# Reading a minibinder's interface with an Acinetobacter DUF4440 protein

The binder covers a mostly helical face of a DUF4440 domain-containing protein from Acinetobacter, where hydrophobic side chains lie among polar and acidic ones. Every structure and binding effect described here is computed, not measured.

Target: MNKELIEQFEQSRFQALLDQDYELFKHLCDPDLTYVHSSGKVDNLNQYFEKLQNNYYEYLKIDYKINKVQIFDELVLVYAHFNAELLIQKQPATLNNLILAVLKRNGDELKLLASQPTPIK

Starting binder, 93 residues: QRTFEILIVFAGQRALFAARPKLRRFREVLAEAAARAGYSVKFLYDFVPPSPGRPPVRIDREENLRRARSPEGRALVEEAVRIARRIFGRLAQ

Predicted starting complex, target first:
């Protein structure tokens, strides 16, 4: 497990959102996903997947810069700056967040287990 | 609308990462070919070996078999092979 592999995983999950490949995105998530949105709304995997599938969120552009990673036997913590242009319920919006992403490990396999944003003014 | 389900299986996430730069193109070209044959396409994914606690992805095998026997379905399957070869080259199956 190294930073390059973690970067490739994060790129893959964001590219799946940009490509609207939500089946791939779902497969890159742990079944027990907790996804916290900037609004404070909390989704599990099925709730977030249904919103994506129904175009509640439509990602148009994502800039993701990893600042720090912490690698443990079962988890990886990713600290990143996340910028996005998207539609929320068909309305243009932008996000500018610091993100803690928690990735679950199975050897060199990664799954998104949690995502927690902090909006930046 | 008639849907053809296509299951893409990766030999681990490293295979996904290697394929990622070309995956969107593969999906786009195949979906366009399917649309010309009167199908929409649903792309599904799985990995081998299976992830712990995740059941294998199931496809509608009966419907896919029925469509694969039709002239339109056979043509689409053959086109899918050509598209995969064009985009991924001699990648392992």
């Amino acid at each position: 497990m190294n930073k390059e592999l973690i970067e490739q995983f994060e790129q893959s999950r964001f590219q799946a959102l940009l490509d609207q490949d939500y089946e791939l995105f779902k497969h890159l998530c742990d079944p027990d996903l907790t996804y916290v949105h900037s609004s404070g709304k909390v989704d599990n995997l099925n709730q977030y997947f249904e919103k994506l599938q129904n175009n509640y969120y439509e990602y148009l552009k994502i800039d993701y810069k990893i600042n720090k990673v912490q690698i443990f036997d079962e988890l990886v913590l990713v600290y990143a700056h996340f910028n996005a242009e998207l539609l929320i319920q068909k309305q243009p919006a932008t996000l500018n967040n610091l993100i803690l992403a928690v990735l679950k490990r199975n050897g060199d396999e990664l799954k998104l287990l949690a995502s927690q944003p902090t909006p930046i003014k | 609308q008639r849907t053809f389900e296509i299951l893409i299986v990766f030999a681990g996430q490293r295979a996904l990462f290697a394929a990622r730069p070309k995956l969107r193109r593969f999906r786009e070209v195949l979906a366009e070919a399917a649309a010309r044959a009167g199908y929409s396409v649903k792309f599904l994914y799985d990995f081998v070996p299976p992830s712990p606690g995740r059941p294998p992805v199931r496809i509608d095998r009966e419907e896919n078999l029925r469509r694969a026997r039709s002239p339109e379905g056979r043509a689409l399957v053959e086109e899918a092979v050509r598209i995969a070869r064009r985009i991924f080259g001699r990648l392992a199956q």

The binder's first helix lies against target Leu5, Phe9, Ser12, Leu24 and Leu28. Its second helix meets target Asp19 and Asp21, and its second strand runs past target Glu23 and His27. Each trial makes swaps in the binder and is judged against the incumbent, the best design so far.

## The second helix and the loop

Does Arg24→Lys retain, exceed or fall short of the starting design's binding?

Result: It is predicted to retain it, and the incumbent stays. Lysine still touches target Asp19 but loses arginine's salt bridge, suggesting that this ion pair is dispensable when a long, positive side chain remains.

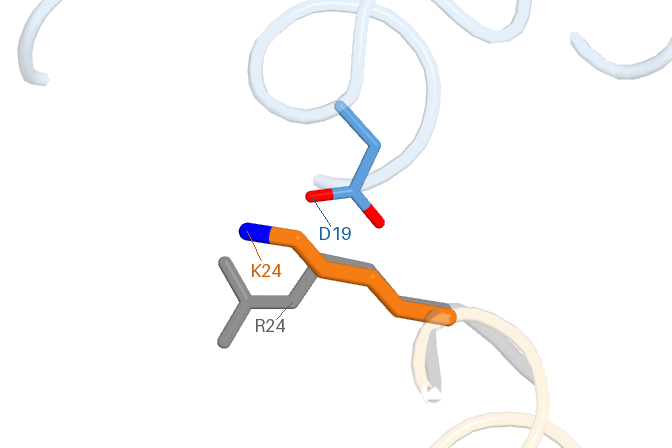
Arg24→Lys beside target Asp19, with the old side chain gray, the new one orange and target residues blue. Dashes in these pictures mark polar contacts in a single prediction; a bond that most other predictions lack is treated as absent in the text.

Does Ser51→Pro gain or lose affinity?

Result: It loses predicted affinity. Serine hydrogen-bonds to target Glu109, whereas proline makes no lasting contact. Binder Arg54 also loses its hydrogen bond to the backbone of target Cys29, and binder Leu16 leaves target Leu28, so the rigid proline may disturb more than its own loop.

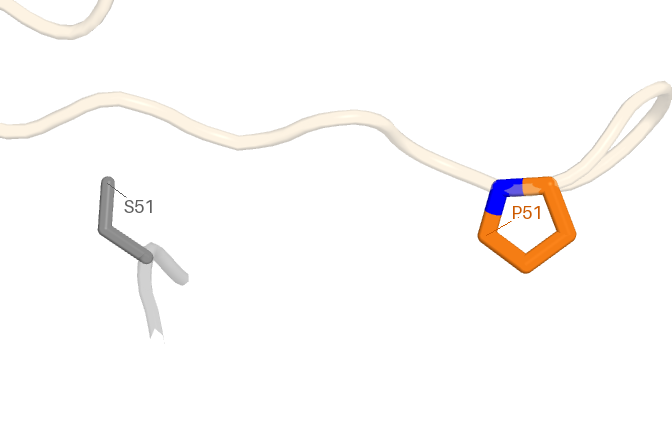
Ser51→Pro, with the old binder overlaid on the new placement and no target residue near enough to draw.

## The first helix and its flanks

Are Leu16→Phe and Arg24→Thr together likely to strengthen binding?

Result: No, they are predicted to weaken it greatly. Phe16 keeps target Leu24 and Leu28 and reaches target Ser12, which binder Phe17 stops touching. Thr24 replaces the salt bridge to target Asp19 with a hydrogen bond. Crowding in the first helix or the lost charge could be responsible.

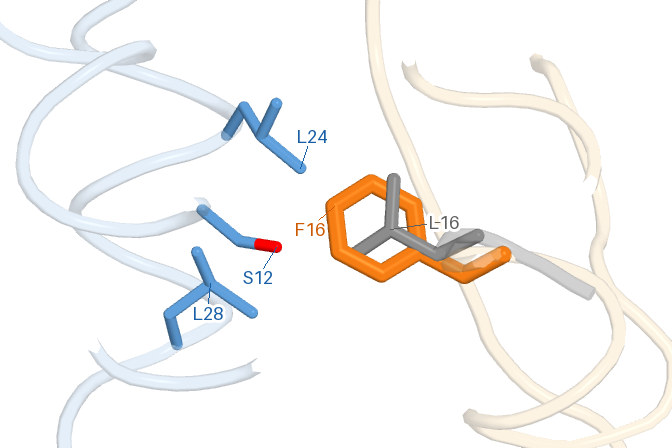
Leu16→Phe with target Ser12, Leu24 and Leu28.

What is the binding outcome of Leu16→Ile, Arg20→Lys and Arg54→Leu?

Result: Improved binding is predicted, and all three swaps enter the incumbent. Ile16 keeps target Leu24, while target Leu28 passes to binder Gln13. Lys20 hydrogen-bonds to target Gln11, where arginine bonded to Ser12. Leu54 gives up the contacts with target His27 and Cys29, but removes a positive charge near target Lys111.

Relieved repulsion may help, though no swap can be credited alone. Binder Ser51 and Pro52 also let go of the target, so the loop's contacts appear expendable.

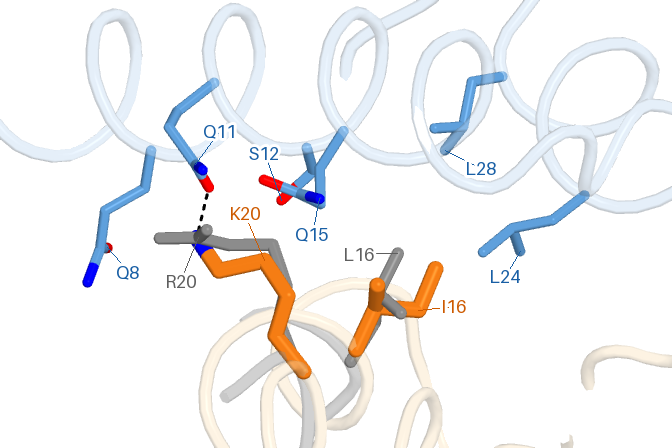
Arg20→Lys and Leu16→Ile with target Gln8, Gln11, Ser12, Gln15, Leu24 and Leu28.

Does Phe17→Leu represent an improvement in binding?

Result: No, a large predicted regression, with no reliable placement on the target. The phenyl ring sits against target Leu5, Gln8, Phe9 and Ser12. Leucine is also hydrophobic, but it is smaller and lacks a flat face, so it probably fills this site poorly.

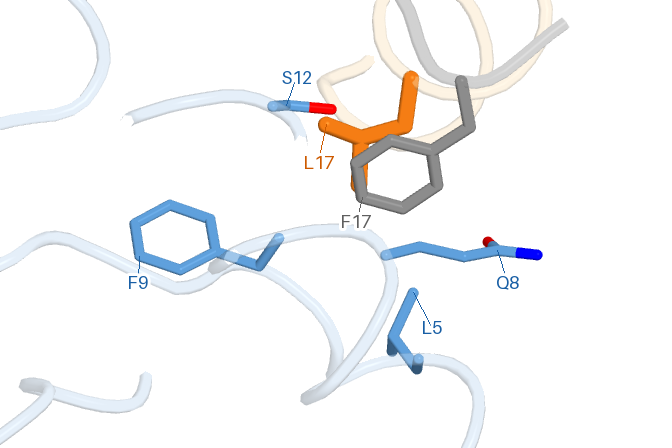
Phe17→Leu with target Leu5, Gln8, Phe9 and Ser12.

Does the variant with Arg14→Tyr, Arg24→Tyr and Arg27→Ser match, exceed or fall short of the incumbent?

Result: Its predicted binding falls far short, and no convincing complex emerges. These arginines form salt bridges with target Asp108, Asp19 and Asp21, respectively. Neutral replacements probably leave the acidic rim without enough complementary charge, though the individual costs are unknown.

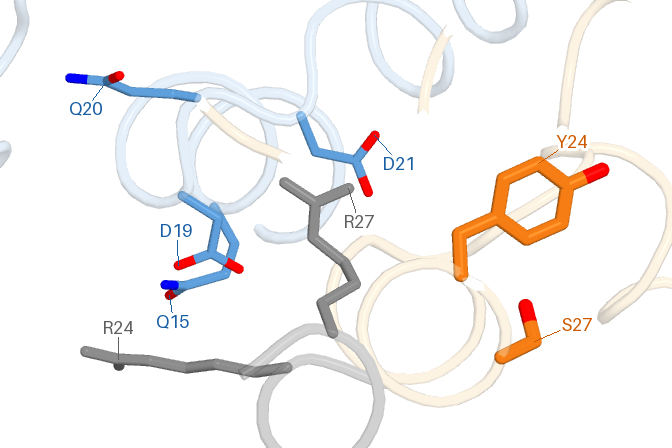
Arg27→Ser and Arg24→Tyr, overlaid on the incumbent's placement, with target Gln15, Asp19, Gln20 and Asp21.

Do Phe17→Trp and Leu44→Arg gain or lose affinity?

Result: The pair loses predicted affinity. Tryptophan keeps target Leu5, Gln8 and Phe9 and hydrogen-bonds to Ser12. On the strand, Leu44 only grazes target Glu23, and arginine finds no steady partner despite that nearby acid. The double ring may be too bulky, but either swap could carry the cost.

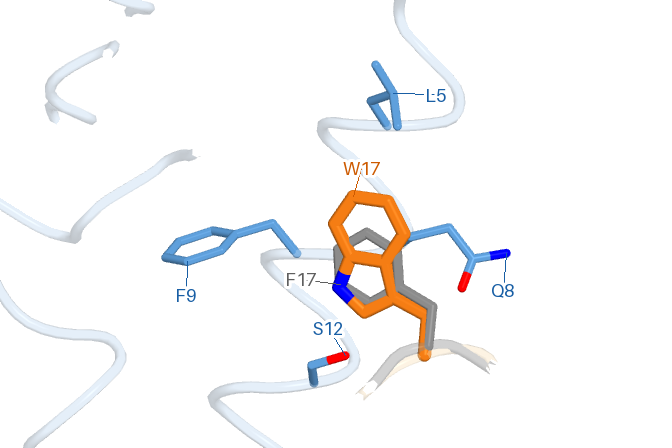
Phe17→Trp with target Leu5, Gln8, Phe9 and Ser12.

Are Ile16→Leu and Phe17→Tyr likely to strengthen binding?

Result: Yes, the prediction favors them, and both join the incumbent. The restored Leu16 takes target Leu28 back from binder Gln13, and Tyr17 keeps all of phenylalanine's neighbors. Binder Lys42 gains a salt bridge with target Glu23. Leucine generally suits helices better than isoleucine, and tyrosine preserves the ring shape, but their contributions cannot be separated.

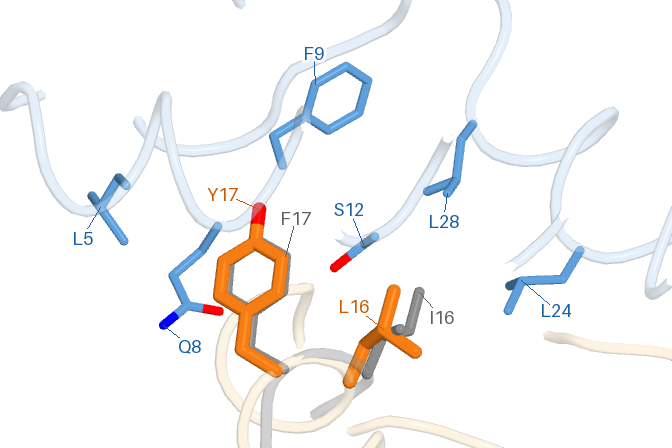
Phe17→Tyr and Ile16→Leu with target Leu5, Gln8, Phe9, Ser12, Leu24 and Leu28.

How does binding fare with Gly12→Arg, Arg14→Asp and Leu16→Ala?

Result: It is predicted to be severely impaired, and the binder finds no dependable position. Arginine adds bulk where glycine just brushes target Glu109. Asp14 puts a negative charge where arginine paired with target Asp108, and alanine probably cannot span target Leu24 and Leu28. Any of these could contribute.

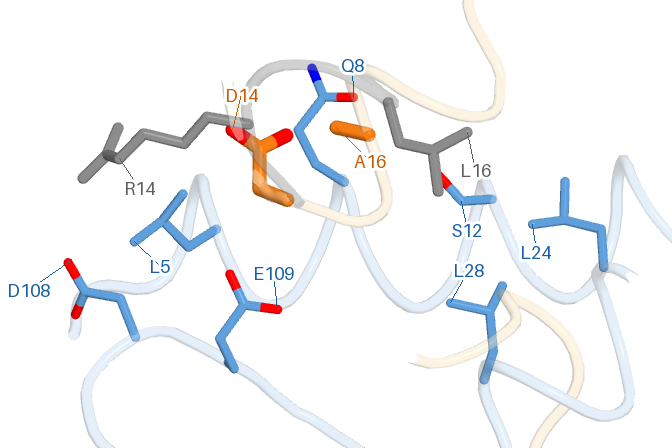
Arg14→Asp and Leu16→Ala, overlaid on the incumbent's placement, with nearby target residues including Leu5, Leu24, Leu28 and Asp108.

Do Arg14→Pro, Tyr17→Arg and Leu44→Asp improve binding?

Result: No, modelled binding is far worse, with no trustworthy complex. Proline removes the charge facing target Asp108 and may distort the helix. Arg17 brings a charge to the ring's site by target Leu5 and Phe9, while Asp44 sets an acid near target Glu23. All are plausible liabilities.

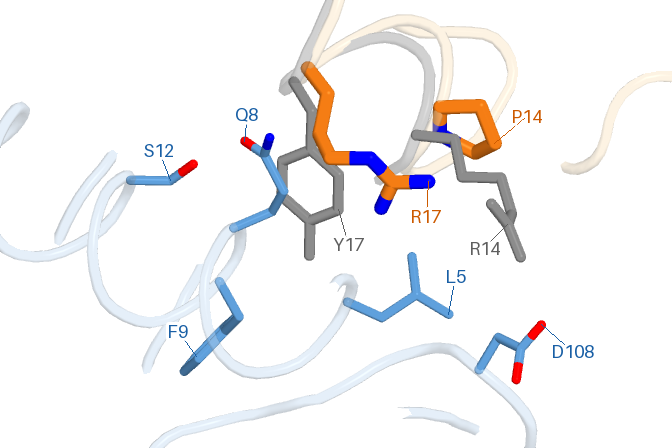
Tyr17→Arg and Arg14→Pro, overlaid on the incumbent's placement, with target Leu5, Gln8, Phe9, Ser12 and Asp108.

Does combining Leu16→Phe, Tyr17→His and Phe47→Leu preserve, raise or lower binding?

Result: Predicted binding drops sharply, and the binder's position becomes uncertain. Histidine offers target Leu5 and Phe9 a smaller, more polar ring, and Leu47 removes the ring lying against target Leu24 and His27. Phe16 again appears in a poor variant, but again in company, so its own effect remains unproven.

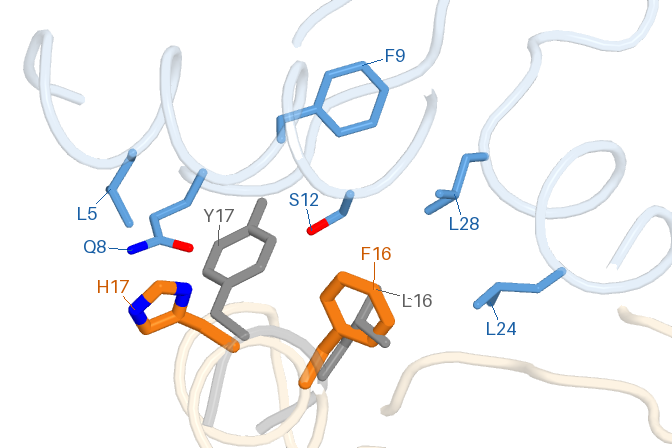
Tyr17→His and Leu16→Phe, overlaid on the incumbent's placement, with target Leu5, Gln8, Phe9, Ser12, Leu24 and Leu28.

Do Gln13→Lys and Arg24→Glu gain or lose affinity?

Result: They lose a great deal of predicted affinity, and the binder settles differently. Gln13 hydrogen-bonds with target Glu109 and the backbone of Leu110, whereas Lys13 ends up against target Leu60. Glu24 loses target Asp19 altogether. Missing hydrogen bonds and repulsion between acids could each disfavor the original arrangement.

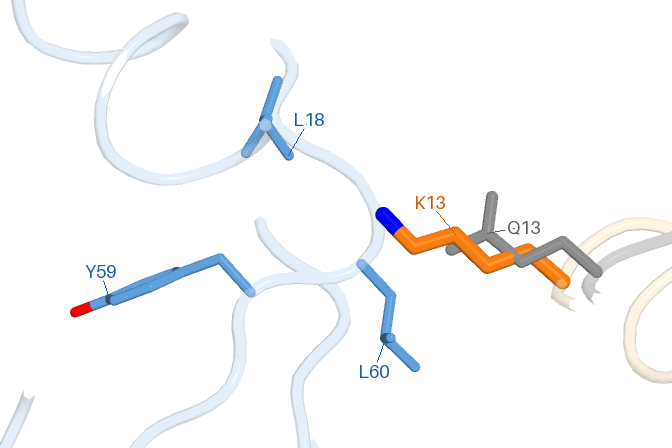
Gln13→Lys, with the old binder overlaid on the new placement, beside target Leu18, Tyr59 and Leu60.

## The strands and the first helix's polar contacts

Are Lys20→Pro, Lys42→Phe and Phe43→Asp likely to strengthen binding?

Result: No, they are expected to weaken it drastically, leaving no credible complex. Lys20 hydrogen-bonds to target Gln8, Gln11 and Ser12 in the incumbent, which proline's side chain cannot do. Phe42 cannot form lysine's salt bridge with target Glu23, and Asp43 puts a like charge near that same acid.

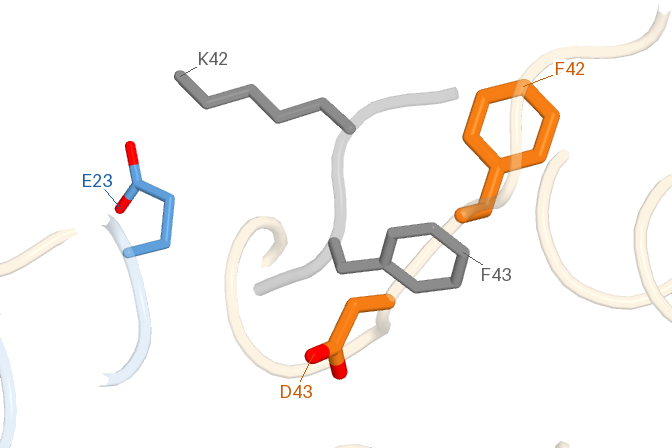
Lys42→Phe and Phe43→Asp, overlaid on the incumbent's placement, with target Glu23.

What is the binding outcome of Lys20→Pro alone?

Result: Predicted binding is severely impaired, again without a reliable placement. Proline probably both strips away the hydrogen bonds and strains the helix. Since this swap suffices, the previous trial says little about the two strand swaps.

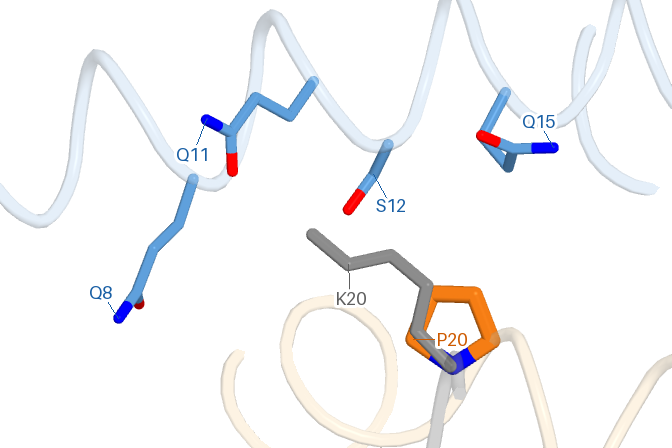
Lys20→Pro with target Gln8, Gln11, Ser12 and Gln15.

Does Phe4→Leu represent an improvement in binding?

Result: Yes, a predicted improvement, and it becomes the incumbent. Neither residue at this position in the first strand steadily touches the target, and binder Lys42 even loses its salt bridge with target Glu23. The contacts do not explain the gain.

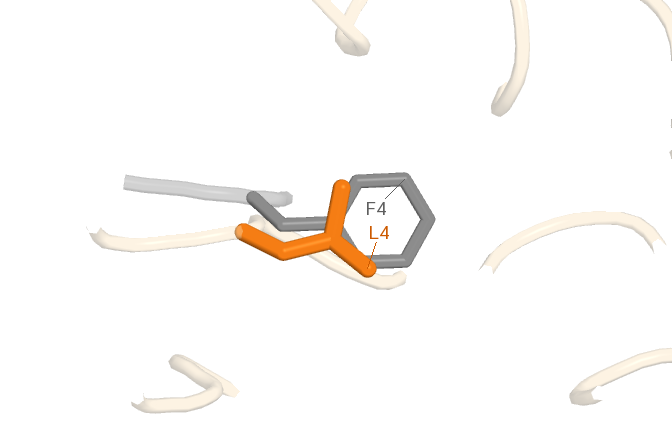
Phe4→Leu, with no target residue near enough to draw.

Does the variant with Arg27→Tyr, Leu44→Tyr and Asp46→Asn retain, exceed or fall short of the incumbent's binding?

Result: It falls far short in the prediction, with no settled arrangement on the target. Tyr27 cannot form arginine's salt bridge with target Asp21, Tyr44 adds bulk beside target Glu23, and Asn46 neutralizes a residue that skims target His27. The lost ion pair is a reasonable suspect, but is not tested alone.

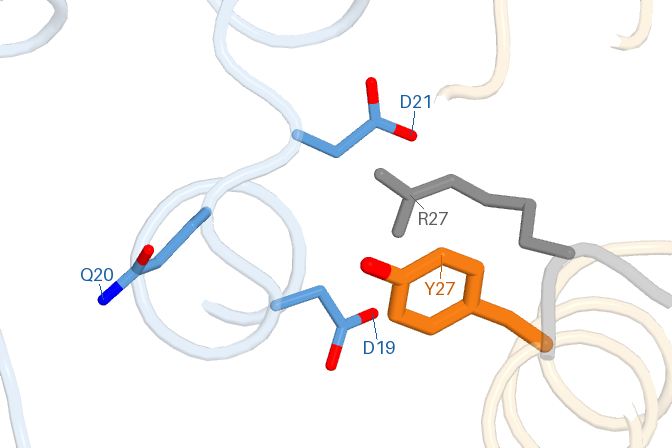
Arg27→Tyr with target Asp19, Gln20 and Asp21.

## What this surface asks of a binder

The best design carries Phe4→Leu, Phe17→Tyr, Arg20→Lys and Arg54→Leu. It is predicted to bind far better than the start, with a confidently modelled interface.

Final binder: QRTLEILIVFAGQRALYAAKPKLRRFREVLAEAAARAGYSVKFLYDFVPPSPGLPPVRIDREENLRRARSPEGRALVEEAVRIARRIFGRLAQ

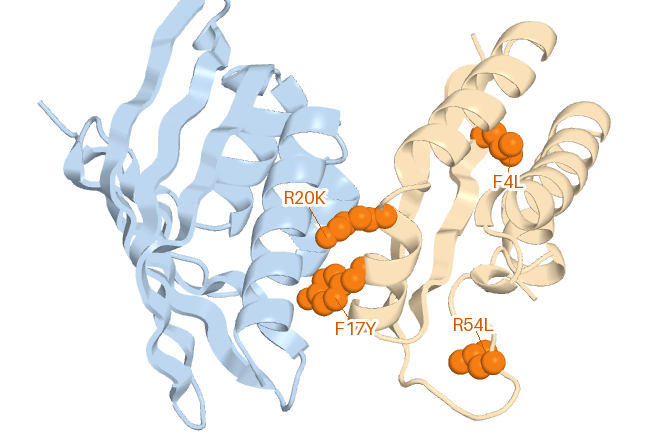
The final complex, with the target pale blue, the binder pale orange and side chains that differ from the start as orange spheres.

At the center, the predictions favor tyrosine or phenylalanine at binder position 17, against target Leu5 and Phe9, and a medium aliphatic residue at 16, with leucine reaching both target Leu24 and Leu28. Binder Gln13 supplies hydrogen bonds to target Glu109 and Leu110, and Lys20 to target Gln8, Gln11 and Ser12.

Around the rim, they favor positive side chains at binder positions 14, 24 and 27, facing target Asp108, Asp19 and Asp21. Lysine serves about as well as arginine at 24, while the evidence for 14 and 27 comes only from combined swaps. Binder Tyr45 and Phe47 cover target Leu24 and His27, although Tyr45 is never varied and Phe47 never alone.

The clearest swaps to avoid are leucine at binder position 17 and proline at 20 or 51. Combined swaps also caution against acids facing the target's acids, and against much larger or smaller side chains at 16.